Client: What is the target, and where is the site?

Consultant: It is a baseplate assembly protein from Pseudomonadota, possibly just one domain of it. The site combines the N-terminal loop with a nearby helix, the loop after that helix and a little of the C-terminus. Binding effects here come from a model, as do the structures, so experiments might show something different.

Client: The target sequence is: MTGLNPDTGRAIDPRSDEYVILSATDVLTTPIGSRVMLRAYGSHLSDLVDQPNTPITRQRLYGATALALLLWHRASRLKSVRLVGEGSSAELQLDLVRTDLPRPRALSMSLPLRAVATRH

The starting nanobody, numbered sequentially along its chain, is: QVKLEESGGGSVQTGGSLRLTCAASGRSVSSRAMGWFRQAPGKEREFVSGISSNGLLTGYADSVKGRFTISRDNAKNTVDLQMNSLKPEDTAIYYCAAPRRPGRPGLDPDDLYWGQGTQVTVSS

Structure prediction before any mutation:
């Protein structure tokens, strides 16, 4: 079954990079407890993004990202994550490997921190 | 919770037209993308058409593009599928769906609300 793109209403091919990016984004931007049919789903990123940008906060961001994707995003494996930019332009840059294909394939994506802070 | 109910199905001859309506109740679906799916006997359920929450963007499966038109009326909490130039291959149960979480993709079937379906039969 193909997914439904919430912004466009178009089908999302489960084998596409778009699907992997959208599903990873959904995991990371969903506050744990907010998905009624699966309350453990999501990440703690929303609790972290408004904290001061310190080395400890950065490590918590990286850990929360890695844990959420490990638990809820089985189509990929996280190779690295880093915070780039400052203020309103800050984003997480992720290097993933797709593991849902016959041959593993690298995939990079970015997640603006403001997208985490504005999700409800 | 959202409840979805399809109507407008029936039997028509090849080349005919039908208009399906999905009525939502319980909660408004105005913040949600909506989609139509169909399932023919012996086949898996497939995407037919979808529409963004504000109605400005639409998508269609290649097999129906140019023949089907999706629209929505957020004030009435409905989504319609106008089906023209119907073919026997369009015969199926048609289901309306909406993501359970507003503004989120419906990537898993369990993360969607589904209607009970309406039968469309196109005879030659």
């Amino acid at each position: 079954m193909t997914g439904l793109n919430p912004d466009t209403g178009r089908a999302i091919d489960p084998r596409s990079d778009e699907y992997v990016i959208l599903s990873a984004t959904d995991v990371l931007t969903t506050p744990i407890g907010s998905r009624v049919m699966l309350r453990a789903y999501g990440s703690h990123l929303s609790d972290l993004v408004d904290q001061p940008n310190t080395p400890i906060t950065r490590q918590r961001l990286y850990g929360a990202t890695a844990l959420a994707l490990l638990l809820w995003h089985r189509a990929s494996r996280l190779k690295s994550v880093r915070l780039v930019g400052e203020g309103s332009s800050a984003e997480l840059q992720l290097d993933l490997v797709r593991t849902d294909l016959p041959r593993p394939r690298a995939l990079s994506m970015s997640l603006p921190l403001r997208a985490v802070a504005t999700r409800h | 919770q959202v409840k979805l109910e399809e109507s407008g199905g029936g039997s028509v001859q090849t080349g005919g037209s039908l208009r399906l309506t999905c009525a939502a109740s319980g909660r408004s679906v105005s913040s949600r993308a909506m989609g139509w799916f169909r399932q023919a006997p012996g086949k898996e359920r497939e995407f037919v058409s979808g529409i963004s929450s504000n109605g400005l963007l639409t998508g269609y499966a290649d097999s129906v593009k140019g023949r089907f038109t999706i629209s929505r009326d957020n004030a009435k909490n409905t989504v319609d599928l106008q089906m023209n130039s119907l073919k026997p291959e369009d015969t199926a149960i048609y289901y309306c769906a909406a993501p359970r979480r507003p503004g989120r993709p419906g990537l898993d079937p369990d993360d969607l609300y589904w209607g009970q379906g309406t039968q469309v039969t196109v005879s030659s």

Each trial edits the baseline, the best design so far. What does G103->D in the binder's CDR3 do?

Consultant: It is predicted to be damaging. G103 only grazes target P6, and with aspartate there is no reliable pose. The loop may need glycine's flexibility, but the contacts do not settle that.

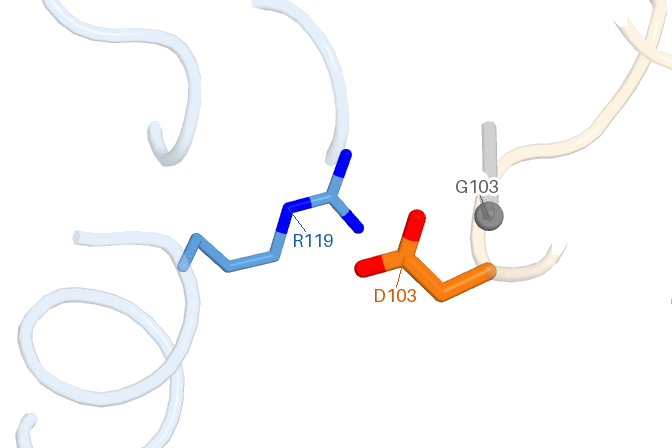
G103->D near target R119, with the old side chain gray, the new one orange and target residues blue. Each close-up shows one of several predicted models, with close polar atoms joined by dashes; the text counts only contacts that most of the models share.

Client: What about S52->R in CDR2?

Consultant: Predicted binding is weaker. The small serine rests against target T8, while the arginine variant has no dependable placement. A long, charged side chain probably lacks room so close to the target loop.

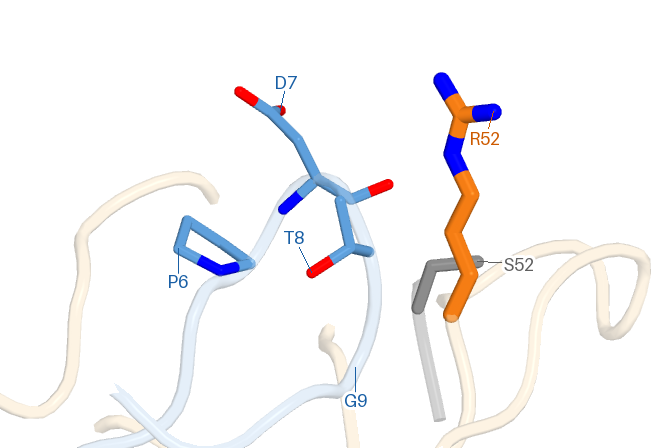
S52->R beside target P6, D7, T8 and G9.

Client: And L107->R in CDR3?

Consultant: The predicted effect is negative. Leucine lies against Y19 and S23 on the target helix, and arginine yields no convincing complex. That patch seems to prefer a nonpolar partner to a charge.

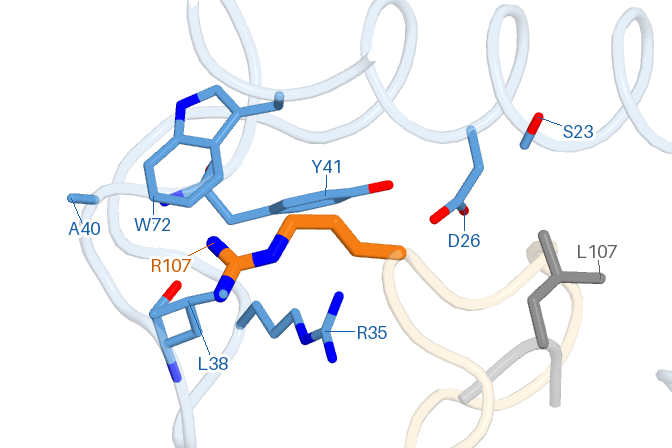
L107->R overlaid on the baseline pose, with target S23, D26, R35, Y41 and their neighbors.

Client: How does I51->N in CDR2 fare?

Consultant: It is predicted to be strongly advantageous, and it enters the baseline. Isoleucine brushes target T8 and G9, and asparagine only G9, so direct contact does not explain the gain.

Elsewhere, binder S53 gains hydrogen bonding to the backbone of target P6, and binder W114 meets target T2. Binder P105 loses contact with target D26, while binder D108 loses its salt bridge to target R35 and binder D111 its packing there. The edit may let CDR2 settle better against the N-terminal loop.

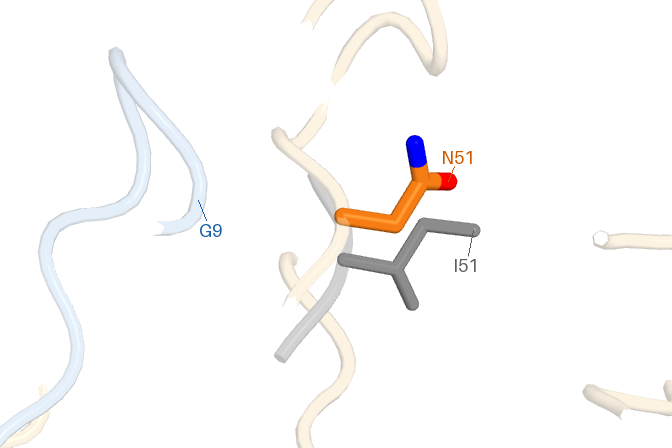
I51->N next to target G9.

Client: What happens with P105->Y in CDR3?

Consultant: Predicted binding is weaker. Proline sits against target P6, whereas tyrosine also reaches N5, I12 and L22 and hydrogen bonds to D7. Binder G50 gains a backbone bond to target G9, and the D108 and D111 contacts with target R35 return.

However, binder F37 and W114 lose target T2, and binder R104 stops packing against target T29. Those losses, or the loss of proline's rigidity, may outweigh the new contacts.

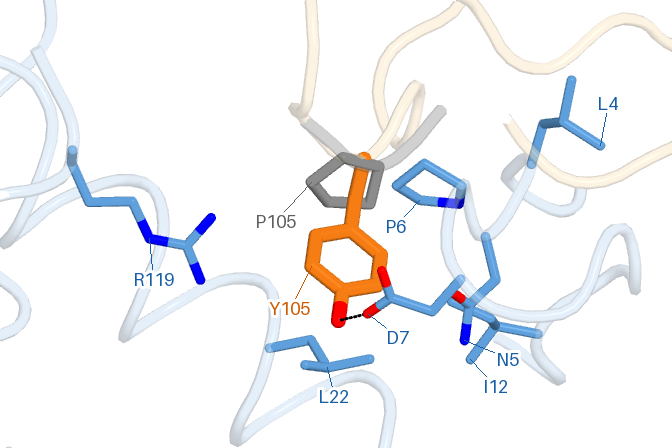
P105->Y among target L4, N5, P6, D7, I12, L22 and R119.

Client: And its neighbor, G106->L?

Consultant: That is predicted to be severely damaging. Glycine makes a backbone hydrogen bond with target L4, and the leucine variant has no reliable pose. With the main chains so close, leucine is probably too bulky.

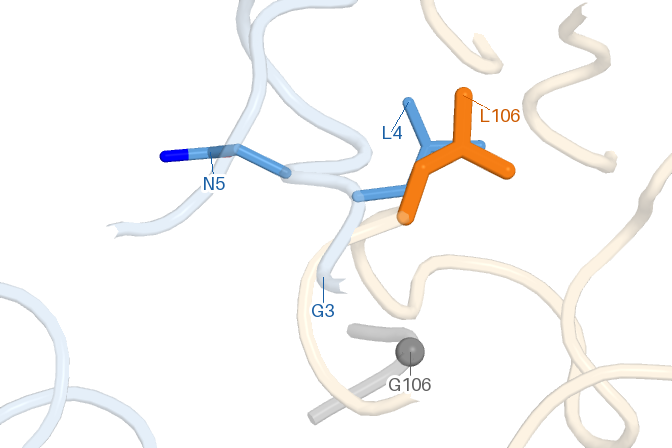
G106->L overlaid on the baseline pose, with target G3, L4 and N5.

Client: What does G35->R in CDR1 do?

Consultant: Predicted binding is much weaker. Glycine makes only glancing contact with target L4, yet arginine leaves the complex without a credible arrangement. It likely fills space that the target's N-terminal loop needs.

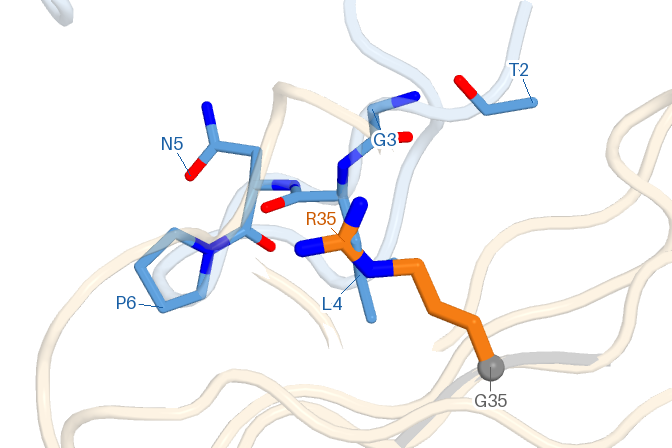
G35->R overlaid on the baseline pose, with target T2 through P6.

Client: How about L107->F?

Consultant: The predicted effect is positive, and the edit joins I51->N in the baseline. Phenylalanine keeps leucine's contacts with target Y19 and S23 and extends to I12, L22 and D26. Its broad, uncharged ring appears to cover this partly hydrophobic surface more fully.

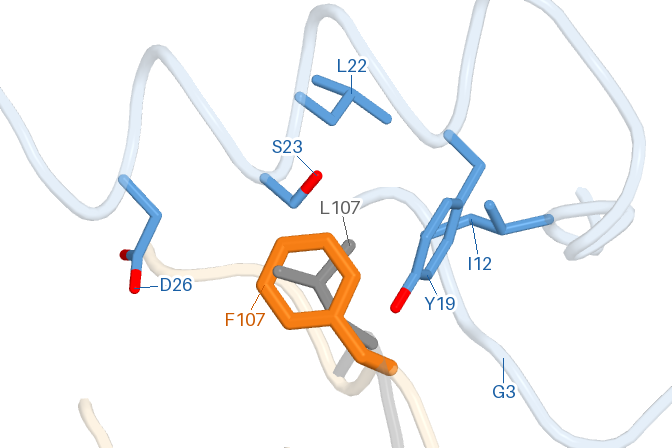
L107->F against target G3, I12, Y19, L22, S23 and D26.

Client: What comes of R104->L in CDR3?

Consultant: It is predicted to be highly damaging. Arginine forms a salt bridge with target D26, hydrogen bonds to T29 and T30, and lies against T29 and R119, despite the latter's like charge. Leucine cannot supply those polar interactions, which may be why no trustworthy pose emerges.

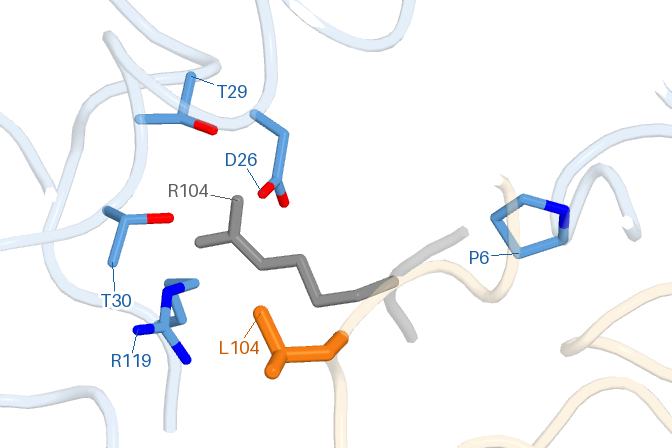
R104->L overlaid on the baseline pose, with target P6, D26, T29, T30 and R119.

Client: And G106->A?

Consultant: Predicted binding is stronger, so this edit is carried forward too. Alanine preserves the backbone bond to target L4. Binder F47 gains a backbone bond with target M1, and binder P105 now touches target L22. A methyl group may steady the loop while fitting where leucine apparently cannot.

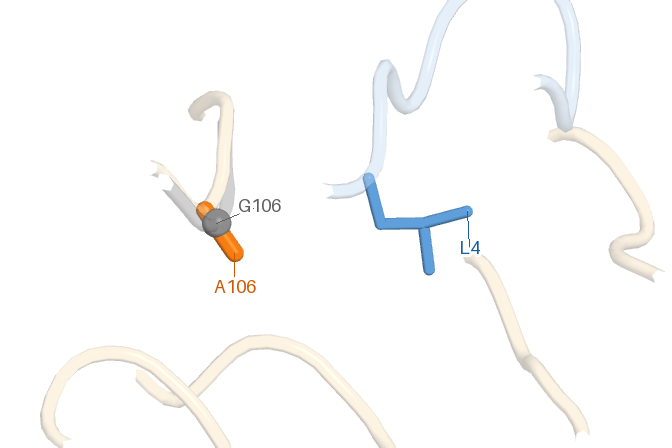
G106->A beside target L4.

Client: What about R104->S?

Consultant: The predicted effect is strongly negative. Serine merely skims target P6 and D26, giving up the salt bridge to D26, the hydrogen bonds to T29 and T30 and the packing against R119. Taken with the leucine result, this suggests the position needs arginine's reach and charge, and polarity alone is not enough.

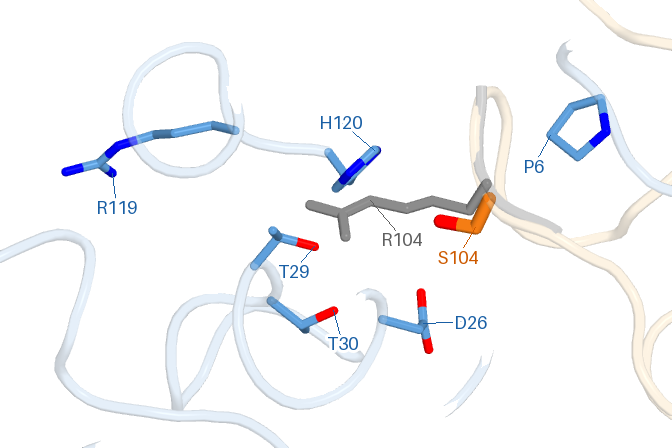
R104->S with target P6, D26, T29, T30, R119 and H120.

Client: How does S53->V in CDR2 turn out?

Consultant: It is predicted to be tolerated, with no real gain, so the baseline keeps serine. Valine retains the main-chain bond with target P6 and trades serine's additional hydrogen bonding for packing against that proline. The exchange looks roughly even.

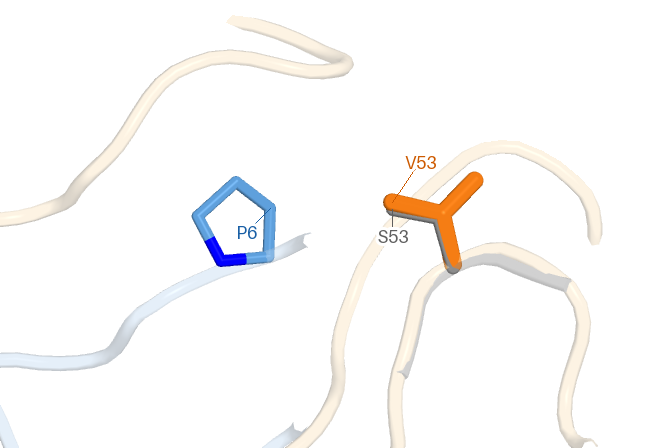
S53->V next to target P6.

Client: What does F107->S do?

Consultant: Predicted binding is far weaker. The ring spans target I12, Y19, L22, S23 and D26, and with serine the binder has no dependable placement. Across the variants here, phenylalanine leads leucine, and both charged and small polar replacements lose ground, which points to a need for nonpolar bulk.

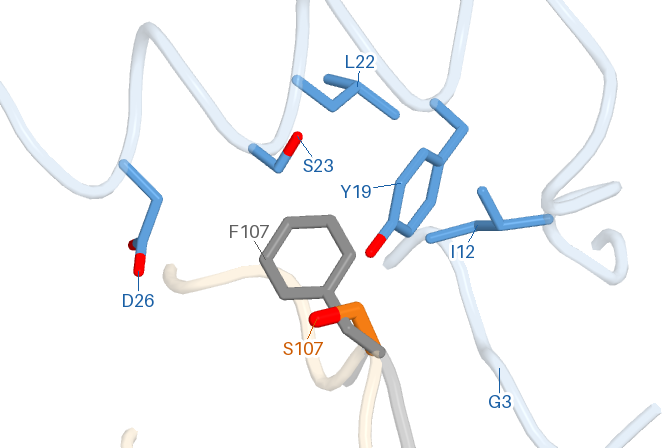
F107->S overlaid on the baseline pose, with target G3, I12, Y19, L22, S23 and D26.

Client: And L57->I in CDR2?

Consultant: The predicted effect is neutral, and leucine stays. Either side chain rests on target T8. Binder F47 gains contact with target G9, and binder Y60 a hydrogen bond to target R10. In exchange, binder S52 loses target T8, and the backbone bonds from binder F47 to target M1 and binder G59 to target G9 disappear. These shifts seem to cancel.

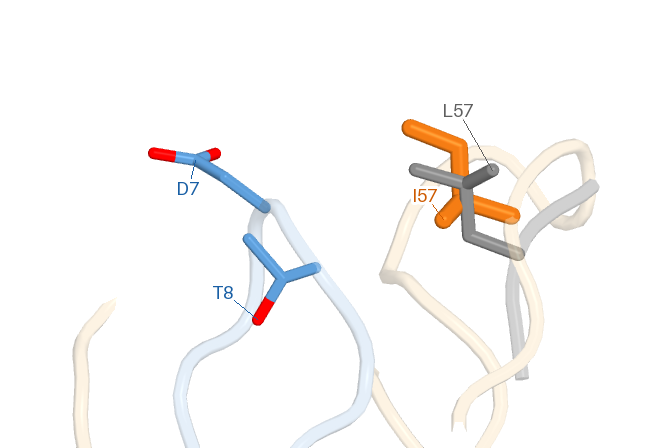
L57->I beside target D7 and T8.

Client: What happens with R101->L in CDR3?

Consultant: It is predicted to be very damaging. Arginine makes a salt bridge to target D26 and lies along target R35, despite their shared charge. Leucine holds no lasting contact with the target. Binder R104 also loses its hydrogen bonding to target T29, and binder D111 its salt bridge to target R35, so R101 probably helps organize the surrounding polar network.

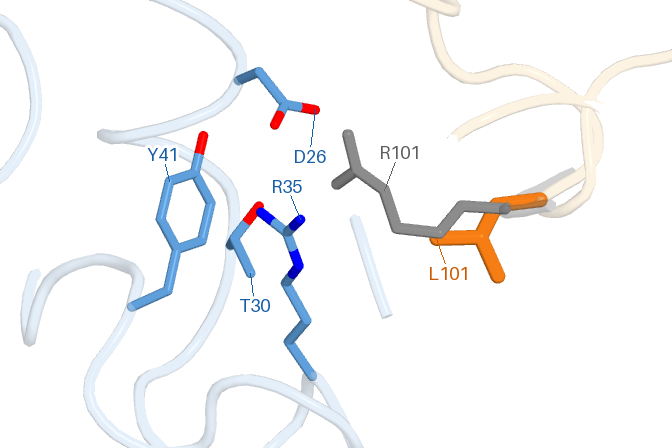
R101->L with target D26, T30, R35 and Y41.

Client: How about G50->F in CDR2?

Consultant: Predicted binding is much weaker. Glycine lies just within reach of target L4 and G9, and phenylalanine gives no convincing complex. As at binder position 35, the lack of a side chain may be what lets the target loop come close.

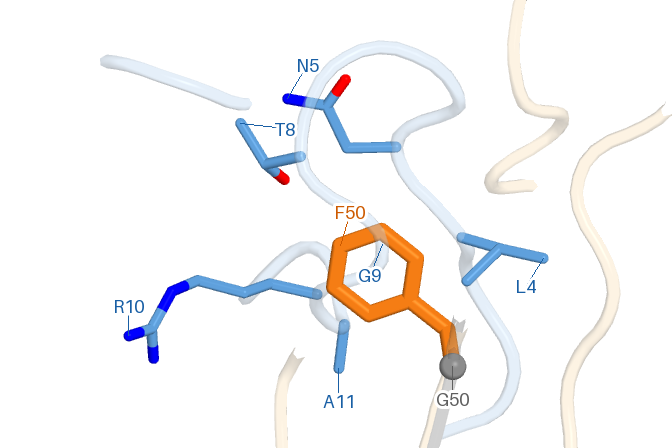
G50->F overlaid on the baseline pose, with target L4, N5 and T8 through A11.

Client: And S53->G?

Consultant: It is predicted to be tolerated, and the baseline is unchanged. Glycine drops serine's extra hydrogen bonding but keeps the main-chain bond to target P6. Since serine, valine and glycine perform alike, the backbone appears to matter more here than the side chain.

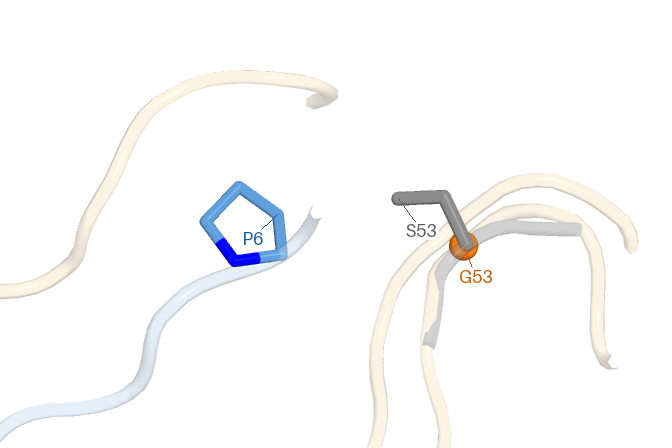
S53->G next to target P6.

Client: What does S52->P do?

Consultant: The predicted effect is strongly negative. Proline keeps serine's contact with target T8 and adds G9. However, binder L57 loses target T8, and the backbone bonds from binder F47 to target M1 and binder G59 to target G9 break. Those bonds also vanish with the tolerated L57->I, so they are unlikely to be the whole explanation. Proline's constrained backbone may distort CDR2, and with arginine also unfavorable, the position seems to suit a small, adaptable residue.

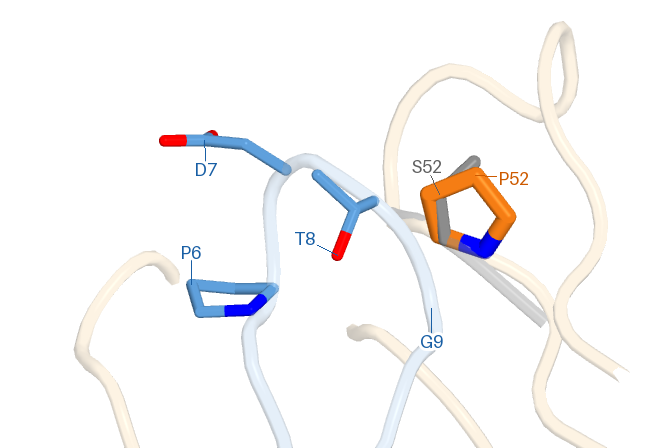
S52->P beside target P6, D7, T8 and G9.

Client: Which design is best overall?

Consultant: The one carrying I51->N, L107->F and G106->A. Its predicted binding is much stronger than the starting design's, and its interface is modelled with confidence.

Its sequence is: QVKLEESGGGSVQTGGSLRLTCAASGRSVSSRAMGWFRQAPGKEREFVSGNSSNGLLTGYADSVKGRFTISRDNAKNTVDLQMNSLKPEDTAIYYCAAPRRPGRPAFDPDDLYWGQGTQVTVSS

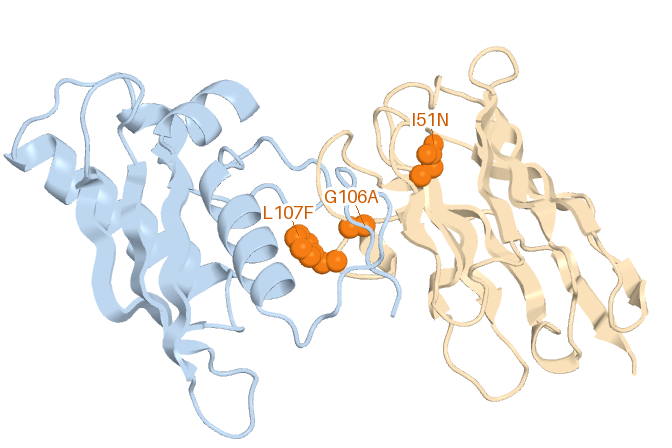
The final complex, with the target pale blue, the binder pale orange and side chains that differ from the start as orange spheres.

Client: So what does this target want from a binder?

Consultant: The predictions favor arginines at binder positions 101 and 104, both pairing with target D26, with R104 also hydrogen bonding to target T29 and T30. They favor a large nonpolar side chain at binder 107, with phenylalanine the best of those tried, covering target I12 and the helix around Y19, L22 and S23.

Along the target's N-terminal loop, they favor a close backbone fit through binder F47, S53, G59 and A106. That goes with alanine at 106, glycine at 35 and 50, and serine at 52. Asparagine at 51 is strongly favored, apparently through an indirect effect. Position 53 accepts serine, valine or glycine, and 57 accepts leucine or isoleucine.

The predictions argue against bulk at 35, 50 and 106, arginine or proline at 52, aspartate at 103, arginine or serine at 107, and giving up the arginine at 101 or 104. They also favor proline over tyrosine at 105, even though tyrosine touches more of the target.